Student: One phenylalanine on the target, a fimbrial biogenesis chaperone from Enterobacterales, has several antibody side chains gathered around it. Here are the sequences.

Target: MFAPSLSDDLPVNHAKELSWSKNGNQIIVKNPSAFYINFMFIKVNGQSIVMKDKNFVAPFSSASYSLPAGGGGKVEWKIINDMGGQSDLYQSSL

Starting antibody Fv: VH: EVQLAESGGGLVQPGGSLRLSCAASGFTFSNYAMHWVRQVTGNGLEWVSTIYPDGSTSYSDSVKGRFTVSRENAKNALFLQINGLRAGDTAVYYCARGLAEQVPIMALWGRGTLVTVSS VL: DIQMTQSPSSLSASLGDRVTITCRASQTILLFLNWYQQKPGKAPKLLIYGARLLEIGVPSRFSGSGSGTDFTLTISSLQPEDFATYYCQQFDDFTPYTFGQGTRLEIK

The two are predicted to dock like this:
């Protein structure tokens, strides 16, 4: 952990803070937290996003994925917590 | 000991070119984002370019098409090819390393190298 | 591009004073903001990253706050080594990184 002041915190506590937006035919996720966020899945309007090797967003970083047909709407996601389990379901509007 | 050392600055005429280098030591160079930032004497900081571990690059609008950032991971070296130089490019050029692997916050800075574009 | 506006552009303060410097982004940058300190003839030094996290080795009298568009750097009790120029910087991956114009802090 590169941020000692956050030693009592966990990635799952910040999964809701992810910010989603659309840019052309891509969906953009921004991670304003100091933790790696590892995705179990991302869905847009019920369709899963193909993540290939990019199933995470680094601290203070962004990632992009191809947007499924149908464009914007609802994004849903779960992350993998530090113990290998899954988080609650989170959702946001695009 | 983690260190960055810039070189290659100097006096150049308008329209000229220079190649700046940044030698890195004390860390696994290939795993870090590397940045170029410049500063006109007595004035503010301007980000110039970033190169990420995967080799992708980004540039400020003021230098796009004229500057090219590159890295040679085997030599722990970062480079900036600066072409088509103008008076406004006169500055101290710093290289900087990301705060941590895959965290591209500009944390470790070299001492800079001066580029002067004569009129 | 996201413009970063610092205020004040300069200020004079006495040892022991509480000092605040503000930074405003032209559009939301969430928490993607850093603060740097720069002394004459030296490279910038990272103080605060992610709006509020203290870099290793930075004294606890420094703190950062804010989110979105309005951010503040605070020095709780000014020390002689704190006289410097301070820069904020946004670091959204999808826009060019930009710095504020700087705030010069001088001894009164």
């Amino acid at each position: 952990m590169f941020a000692p002041s956050l030693s009592d915190d966990l990635p799952v506590n910040h999964a809701k803070e992810l910010s989603w937006s659309k840019n052309g035919n891509q969906i953009i996720v921004k991670n304003p937290s100091a933790f790696y966020i590892n995705f179990m899945f991302i869905k847009v309007n019920g369709q899963s996003i193909v993540m290939k090797d990019k199933n995470f967003v680094a601290p203070f970083s962004s990632a992009s994925y191809s947007l499924p047909a149908g464009g914007g709407g609802k994004v849903e996601w779960k992350i993998i917590n530090d113990m290998g389990g899954q988080s609650d379901l989170y959702q946001s509007s695009l | 000991e983690v260190q960055l050392a810039e070189s290659g600055g100097g006096l150049v005429q308008p329209g000229g070119s220079l190649r700046l280098s940044c030698a890195a030591s004390g860390f696994t160079f290939s795993n870090y984002a590397m940045h170029w930032v410049r500063q006109v004497t007595g004035n503010g900081l301007e980000w110039v370019s970033t190169i990420y571990p995967d080799g992708s690059t980004s540039y400020s609008d003021s230098v796009k098409g004229r500057f090219t950032v590159s890295r040679e991971n085997a030599k722990n070296a970062l480079f900036l090819q600066i072409n088509g130089l103008r008076a406004g490019d006169t500055a101290v050029y710093y290289c900087a390393r990301g705060l941590a692997e895959q965290v591209p916050i500009m944390a470790l800075w070299g001492r800079g190298t001066l580029v002067t574009v004569s009129s | 591009d996201i413009q970063m506006t610092q205020s004040p552009s300069s200020l004079s303060a006495s040892l022991g004073d509480r000092v605040t410097i503000t930074c405003r982004a032209s559009q939301t940058i969430l928490l993607f903001l850093n603060w740097y300190q720069q002394k004459p003839g030296k490279a910038p030094k990272l103080l605060i990253y992610g709006a509020r996290l203290l870099e290793i080795g930075v004294p606890s009298r420094f703190s950062g706050s804010g989110s979105g568009t309005d951010f503040t750097l605070t020095i709780s009790s000014l020390q002689p080594e704190d006289f410097a120029t301070y820069y904020c910087q946004q670091f959204d991956d999808f826009t060019p990184y930009t710095f504020g114009q700087g705030t010069r802090l001088e001894i009164k």

How do they meet?

Tutor: Every structure and binding outcome here is computed, not measured. Numbering is sequential along each chain; heavy and light residues are the antibody's, the rest the target's. That phenylalanine is Phe60, met by heavy Ile105 and light Phe32, Tyr49, Leu53 and Phe91. Heavy CDR3 covers Phe2, and light Asp92 forms a salt bridge with Lys30.

Student: Heavy Ala100 rests against Phe2, and light Asp93 hydrogen-bonds to the Ser62 backbone. With heavy Ala100Gly and light Asp93Pro, is predicted binding tightened or loosened?

Tutor: Tightened, by the look of it, so this variant becomes the parent. Glycine only grazes Phe2 and heavy Val103 eases off Pro59, but proline lies against Lys30, Ser61 and Ser62. Its ring may stiffen the loop while adding contact, though neither replacement is tested alone.

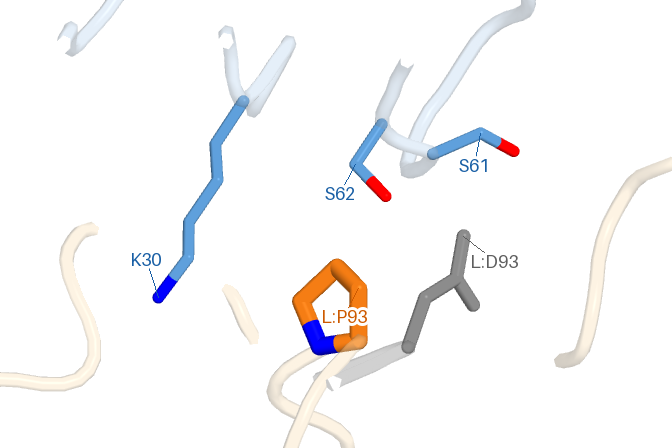
Light Asp93Pro beside Lys30, Ser61 and Ser62, with the old side chain gray, the new orange and the target blue. Throughout, dashed lines are the polar contacts of just the one model drawn; the text goes by what most predictions agree on, which may be fewer bonds.

Student: Light Phe32 touches Lys30, Asn31, Pro32 and Phe60. Say we engineer light Phe32Glu and Pro93Asn into the parent. Gain, loss or no real change?

Tutor: A large predicted loss, with no reliable placement on the target. Glutamate probably suits the greasy Pro32 and Phe60 surface poorly, and the proline's rigidity goes too.

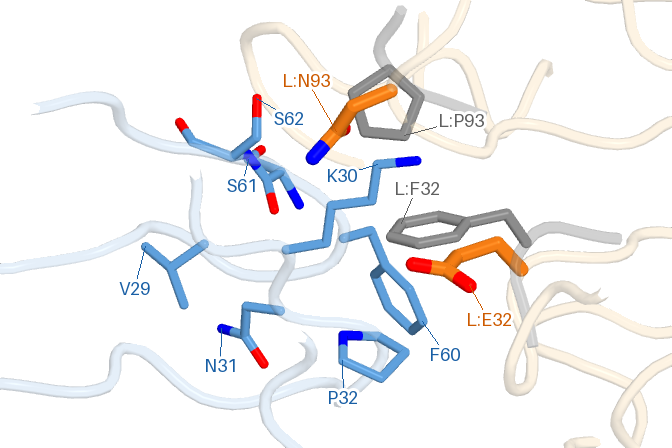
Light Phe32Glu and Pro93Asn, overlaid on the parent's pose near Lys30, Pro32, Phe60 and Ser62.

Student: Heavy Leu99 contacts Phe2, and light Tyr49 both Phe2 and Phe60. What happens with heavy Leu99Tyr and light Tyr49Leu?

Tutor: Predicted binding stays about level, so we keep the parent. Both new residues meet Phe2. Leucine lets go of Phe60 while heavy Pro104 picks it up, which may compensate.

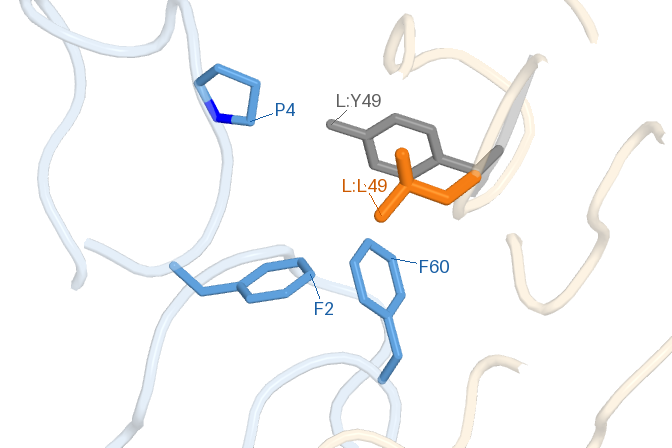
Light Tyr49Leu with Phe2, Pro4 and Phe60.

Student: Light Leu53 now sits against Leu6, and light Phe91 against Phe60. Tell me whether light Leu53Phe with Phe91Ile binds better or worse.

Tutor: Neither; the predictions look about equal, and the parent stays. The new phenylalanine reaches Pro4, Ala34 and Phe60, while isoleucine hardly meets Phe60. Aromatic contact gained in one place may offset that lost in another.

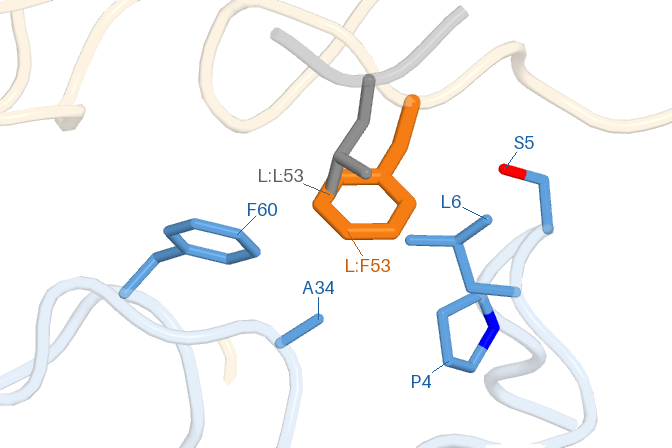
Light Leu53Phe among Pro4, Leu6, Ala34 and Phe60.

Student: Light Leu30 leans on Ser19 and Lys30, and light Gly50 skims Phe60. Do light Leu30Ala and Gly50Ser damage binding?

Tutor: They do; predicted binding suffers badly, and no convincing complex forms. Alanine may be too short to cover Lys30, or serine may crowd Phe60.

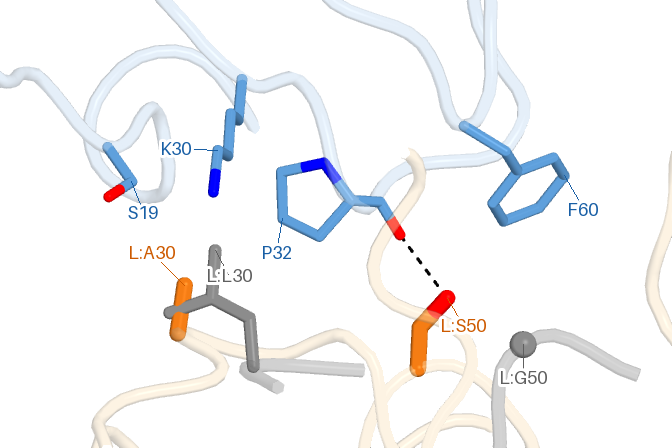
Light Leu30Ala and Gly50Ser near Ser19, Lys30, Pro32 and Phe60.

Student: Light Phe94 covers Ile28, Lys30 and Ser62, and heavy Gly100 brushes Phe2. True or false: heavy Gly100Ser with light Phe94Arg would outperform the parent.

Tutor: False, it is predicted to fall far short, with an uncertain pose. Arginine would bring positive charge beside Lys30 and hydrophobic Ile28, a plausible mismatch, though serine may contribute.

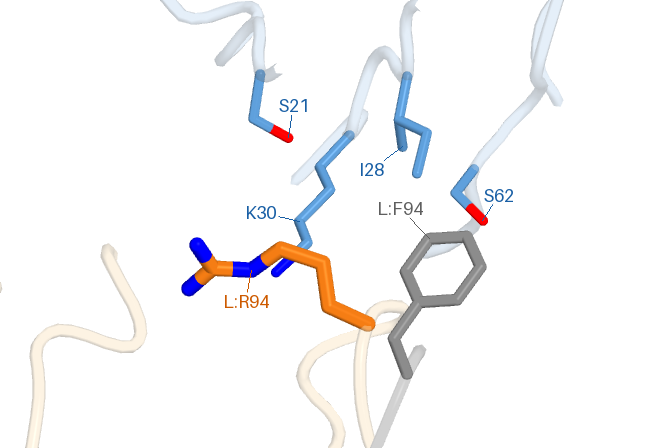
Light Phe94Arg, overlaid on the parent's pose near Ile28, Lys30 and Ser62.

Student: Take light Gly50 by Phe60 and light Phe94 by Ile28 again. Do Gly50Tyr and Phe94Leu tighten or loosen binding?

Tutor: They loosen it greatly in the prediction, leaving no trustworthy pose. Leucine keeps its position hydrophobic, so I suspect the tyrosine, which needs far more room than glycine.

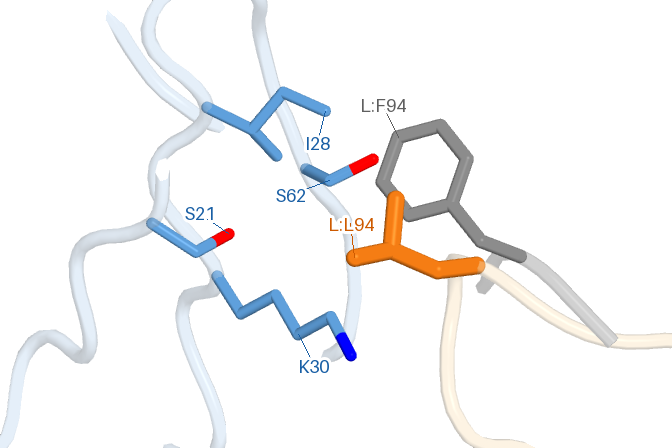
Light Phe94Leu, overlaid on the parent's pose near Ile28, Lys30 and Ser62.

Student: Say we put heavy Gly100Met next to Phe2, and light Pro93Lys where proline meets Lys30, Ser61 and Ser62. Gain or loss?

Tutor: A heavy computed loss, without a settled binding mode. Lysine could repel Lys30, and methionine might not fit.

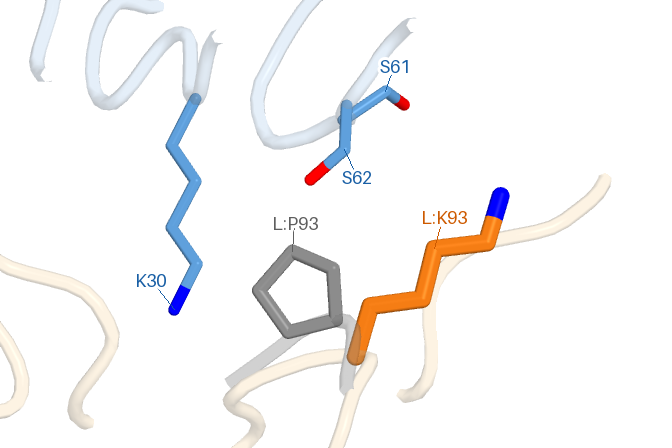
Light Pro93Lys with Lys30, Ser61 and Ser62.

Student: Heavy Gln102 hydrogen-bonds to Tyr36 and, through a backbone bond, Ser61. What happens with heavy Gln102Gly plus Gly100Ala, beside Phe2?

Tutor: Binding probably stays level, and the parent stands. Alanine regains the Phe2 contact, while glycine merely brushes Pro59 and Ser61. The glutamine's bonds seem dispensable, unless alanine masks their loss.

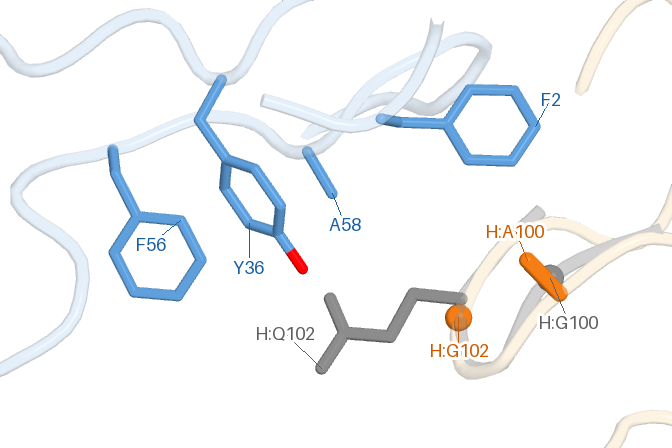
Heavy Gln102Gly and Gly100Ala near Phe2, Tyr36, Phe56 and Ala58.

Student: Light Phe91 rests on Phe60, and light Pro93 on Lys30 and the serines. Better or worse with Phe91Arg and Pro93Arg?

Tutor: Much worse by prediction, with no dependable docking. Two positive charges near Lys30 could compete with its salt bridge, and Phe60 loses an aromatic partner.

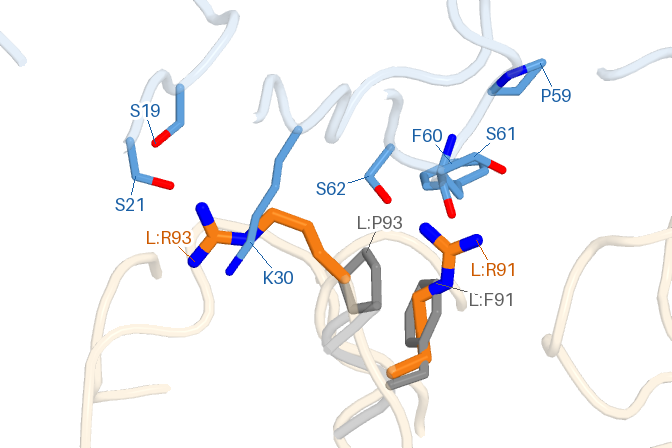
Light Phe91Arg and Pro93Arg, overlaid on the parent's pose near Lys30, Phe60, Ser61 and Ser62.

Student: At light Gly50 beside Phe60 and light Pro93 beside Ser61, assess whether Gly50Ile and Pro93Tyr damage binding.

Tutor: They do, severely, in the model, which finds no clear pose. Both add bulk where space may be scarce, so hydrophobicity alone seems insufficient.

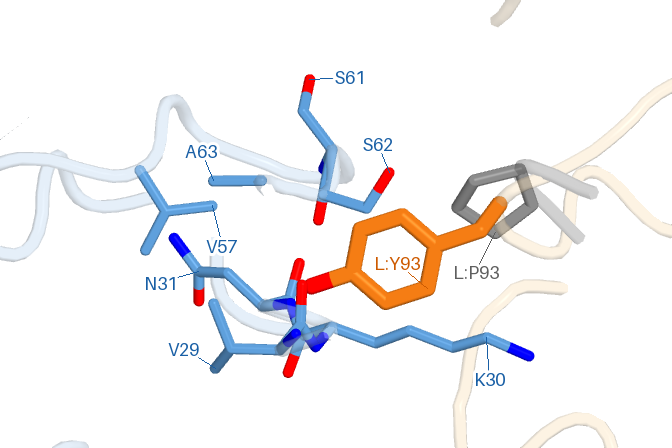
Light Pro93Tyr, overlaid on the parent's pose near Lys30, Asn31, Ser61 and Ser62.

Student: Heavy Gly100 grazes Phe2, and light Phe32 spans Lys30 to Phe60. True or false: heavy Gly100Asn with light Phe32Ile would beat the parent.

Tutor: False, it is expected to underperform badly, and its placement is unreliable. Isoleucine may lack the flat reach of the ring, or asparagine may disturb the heavy loop.

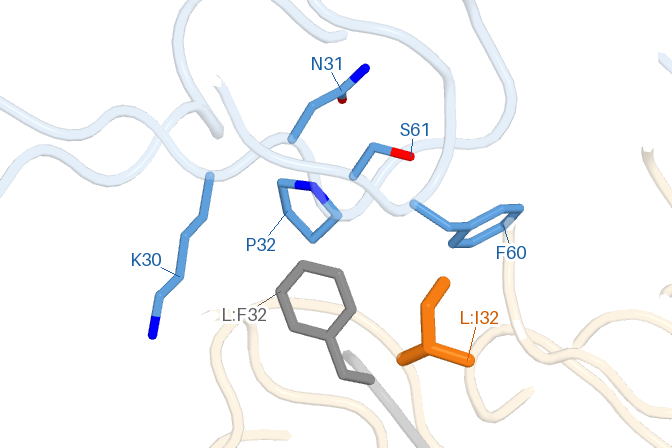
Light Phe32Ile, overlaid on the parent's pose near Lys30, Asn31, Pro32 and Phe60.

Student: Heavy Leu99 touches Phe2, and heavy Gln102 bonds to Tyr36 and Ser61. Tightened or loosened with Leu99Lys and Gln102Asn?

Tutor: Seemingly neither, by prediction, so the parent remains. Lysine finds no lasting partner, and asparagine keeps only the backbone bond to Ser61. Both positions appear forgiving.

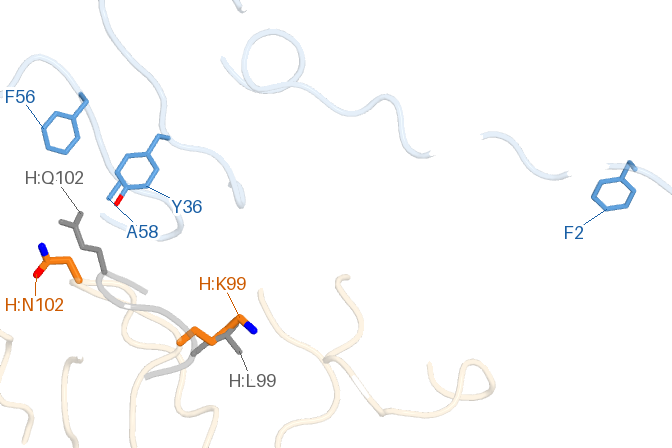
Heavy Leu99Lys and Gln102Asn near Phe2, Tyr36, Phe56 and Ala58.

Student: Light Leu31 contacts Pro32, and light Phe94 covers Ile28, Lys30 and Ser62. Say we engineer Leu31Lys and Phe94Leu. Gain or loss?

Tutor: A predicted gain, and this becomes the parent. Leucine holds Ile28 and Lys30, lysine lightly approaches Glu17 and Pro32, and heavy Val103 leaves Phe2. Attraction to Glu17 might help, but the contacts don't clearly explain the gain. Leucine's acceptance here points further to light Gly50Tyr as the earlier problem.

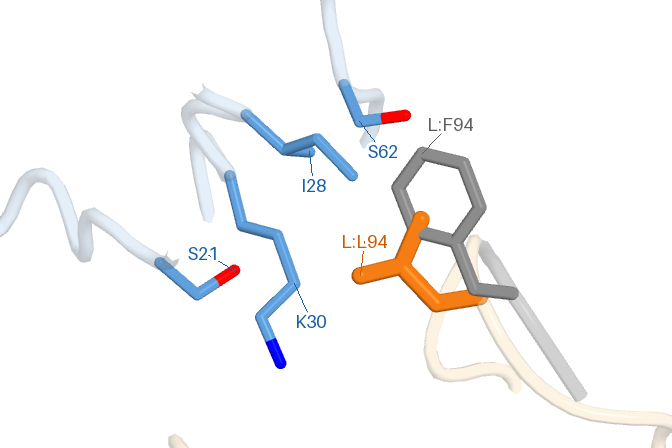
Light Phe94Leu with Ser21, Ile28, Lys30 and Ser62.

Student: Heavy Val103 now just skims Pro59 and Phe60, and light Arg52 skims His14. What happens with heavy Val103Ile and light Arg52Ser?

Tutor: Predicted binding improves, and both are kept. Isoleucine settles against Phe2 and Pro59, while serine makes no persistent contact. The extra carbon plausibly fills a hydrophobic gap, though removing arginine could also matter.

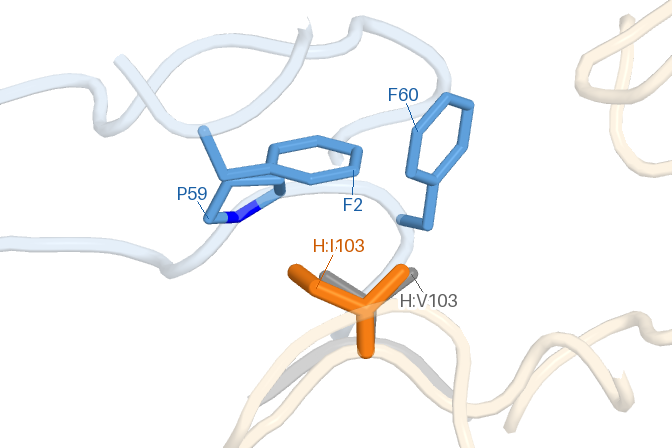
Heavy Val103Ile with Phe2, Pro59 and Phe60.

Student: Which design comes out best overall?

Tutor: That one, predicted to bind far better than the start, with moderate confidence in its interface. It carries heavy Ala100Gly and Val103Ile, and light Leu31Lys, Arg52Ser, Asp93Pro and Phe94Leu.

Its sequence is: VH: EVQLAESGGGLVQPGGSLRLSCAASGFTFSNYAMHWVRQVTGNGLEWVSTIYPDGSTSYSDSVKGRFTVSRENAKNALFLQINGLRAGDTAVYYCARGLGEQIPIMALWGRGTLVTVSS VL: DIQMTQSPSSLSASLGDRVTITCRASQTILKFLNWYQQKPGKAPKLLIYGASLLEIGVPSRFSGSGSGTDFTLTISSLQPEDFATYYCQQFDPLTPYTFGQGTRLEIK

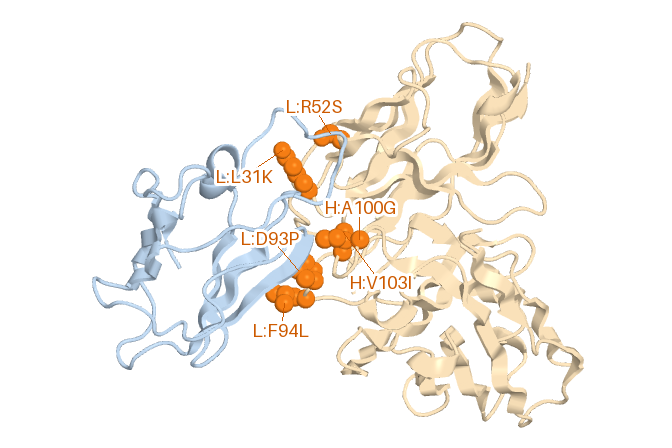
The final complex, with the target pale blue, the antibody pale orange and side chains that differ from the start as orange spheres.

Student: So what does this target want?

Tutor: The predictions favor hydrophobic cover for Phe60, from light Phe32, Tyr49 and Phe91 and heavy Ile105, and an aliphatic residue such as heavy Ile103 against Phe2 and Pro59. Around Lys30 they favor light Asp92 for the salt bridge, compact Pro93, and leucines at light 30 and 94. Heavy 99 and 102 look flexible in what they accept.

They argue against positive charge at light 91, 93 or 94, replacing light Phe32 or Gly50, and anything beyond alanine at heavy 100. Every replacement comes paired with another, so these position-by-position preferences remain inferences.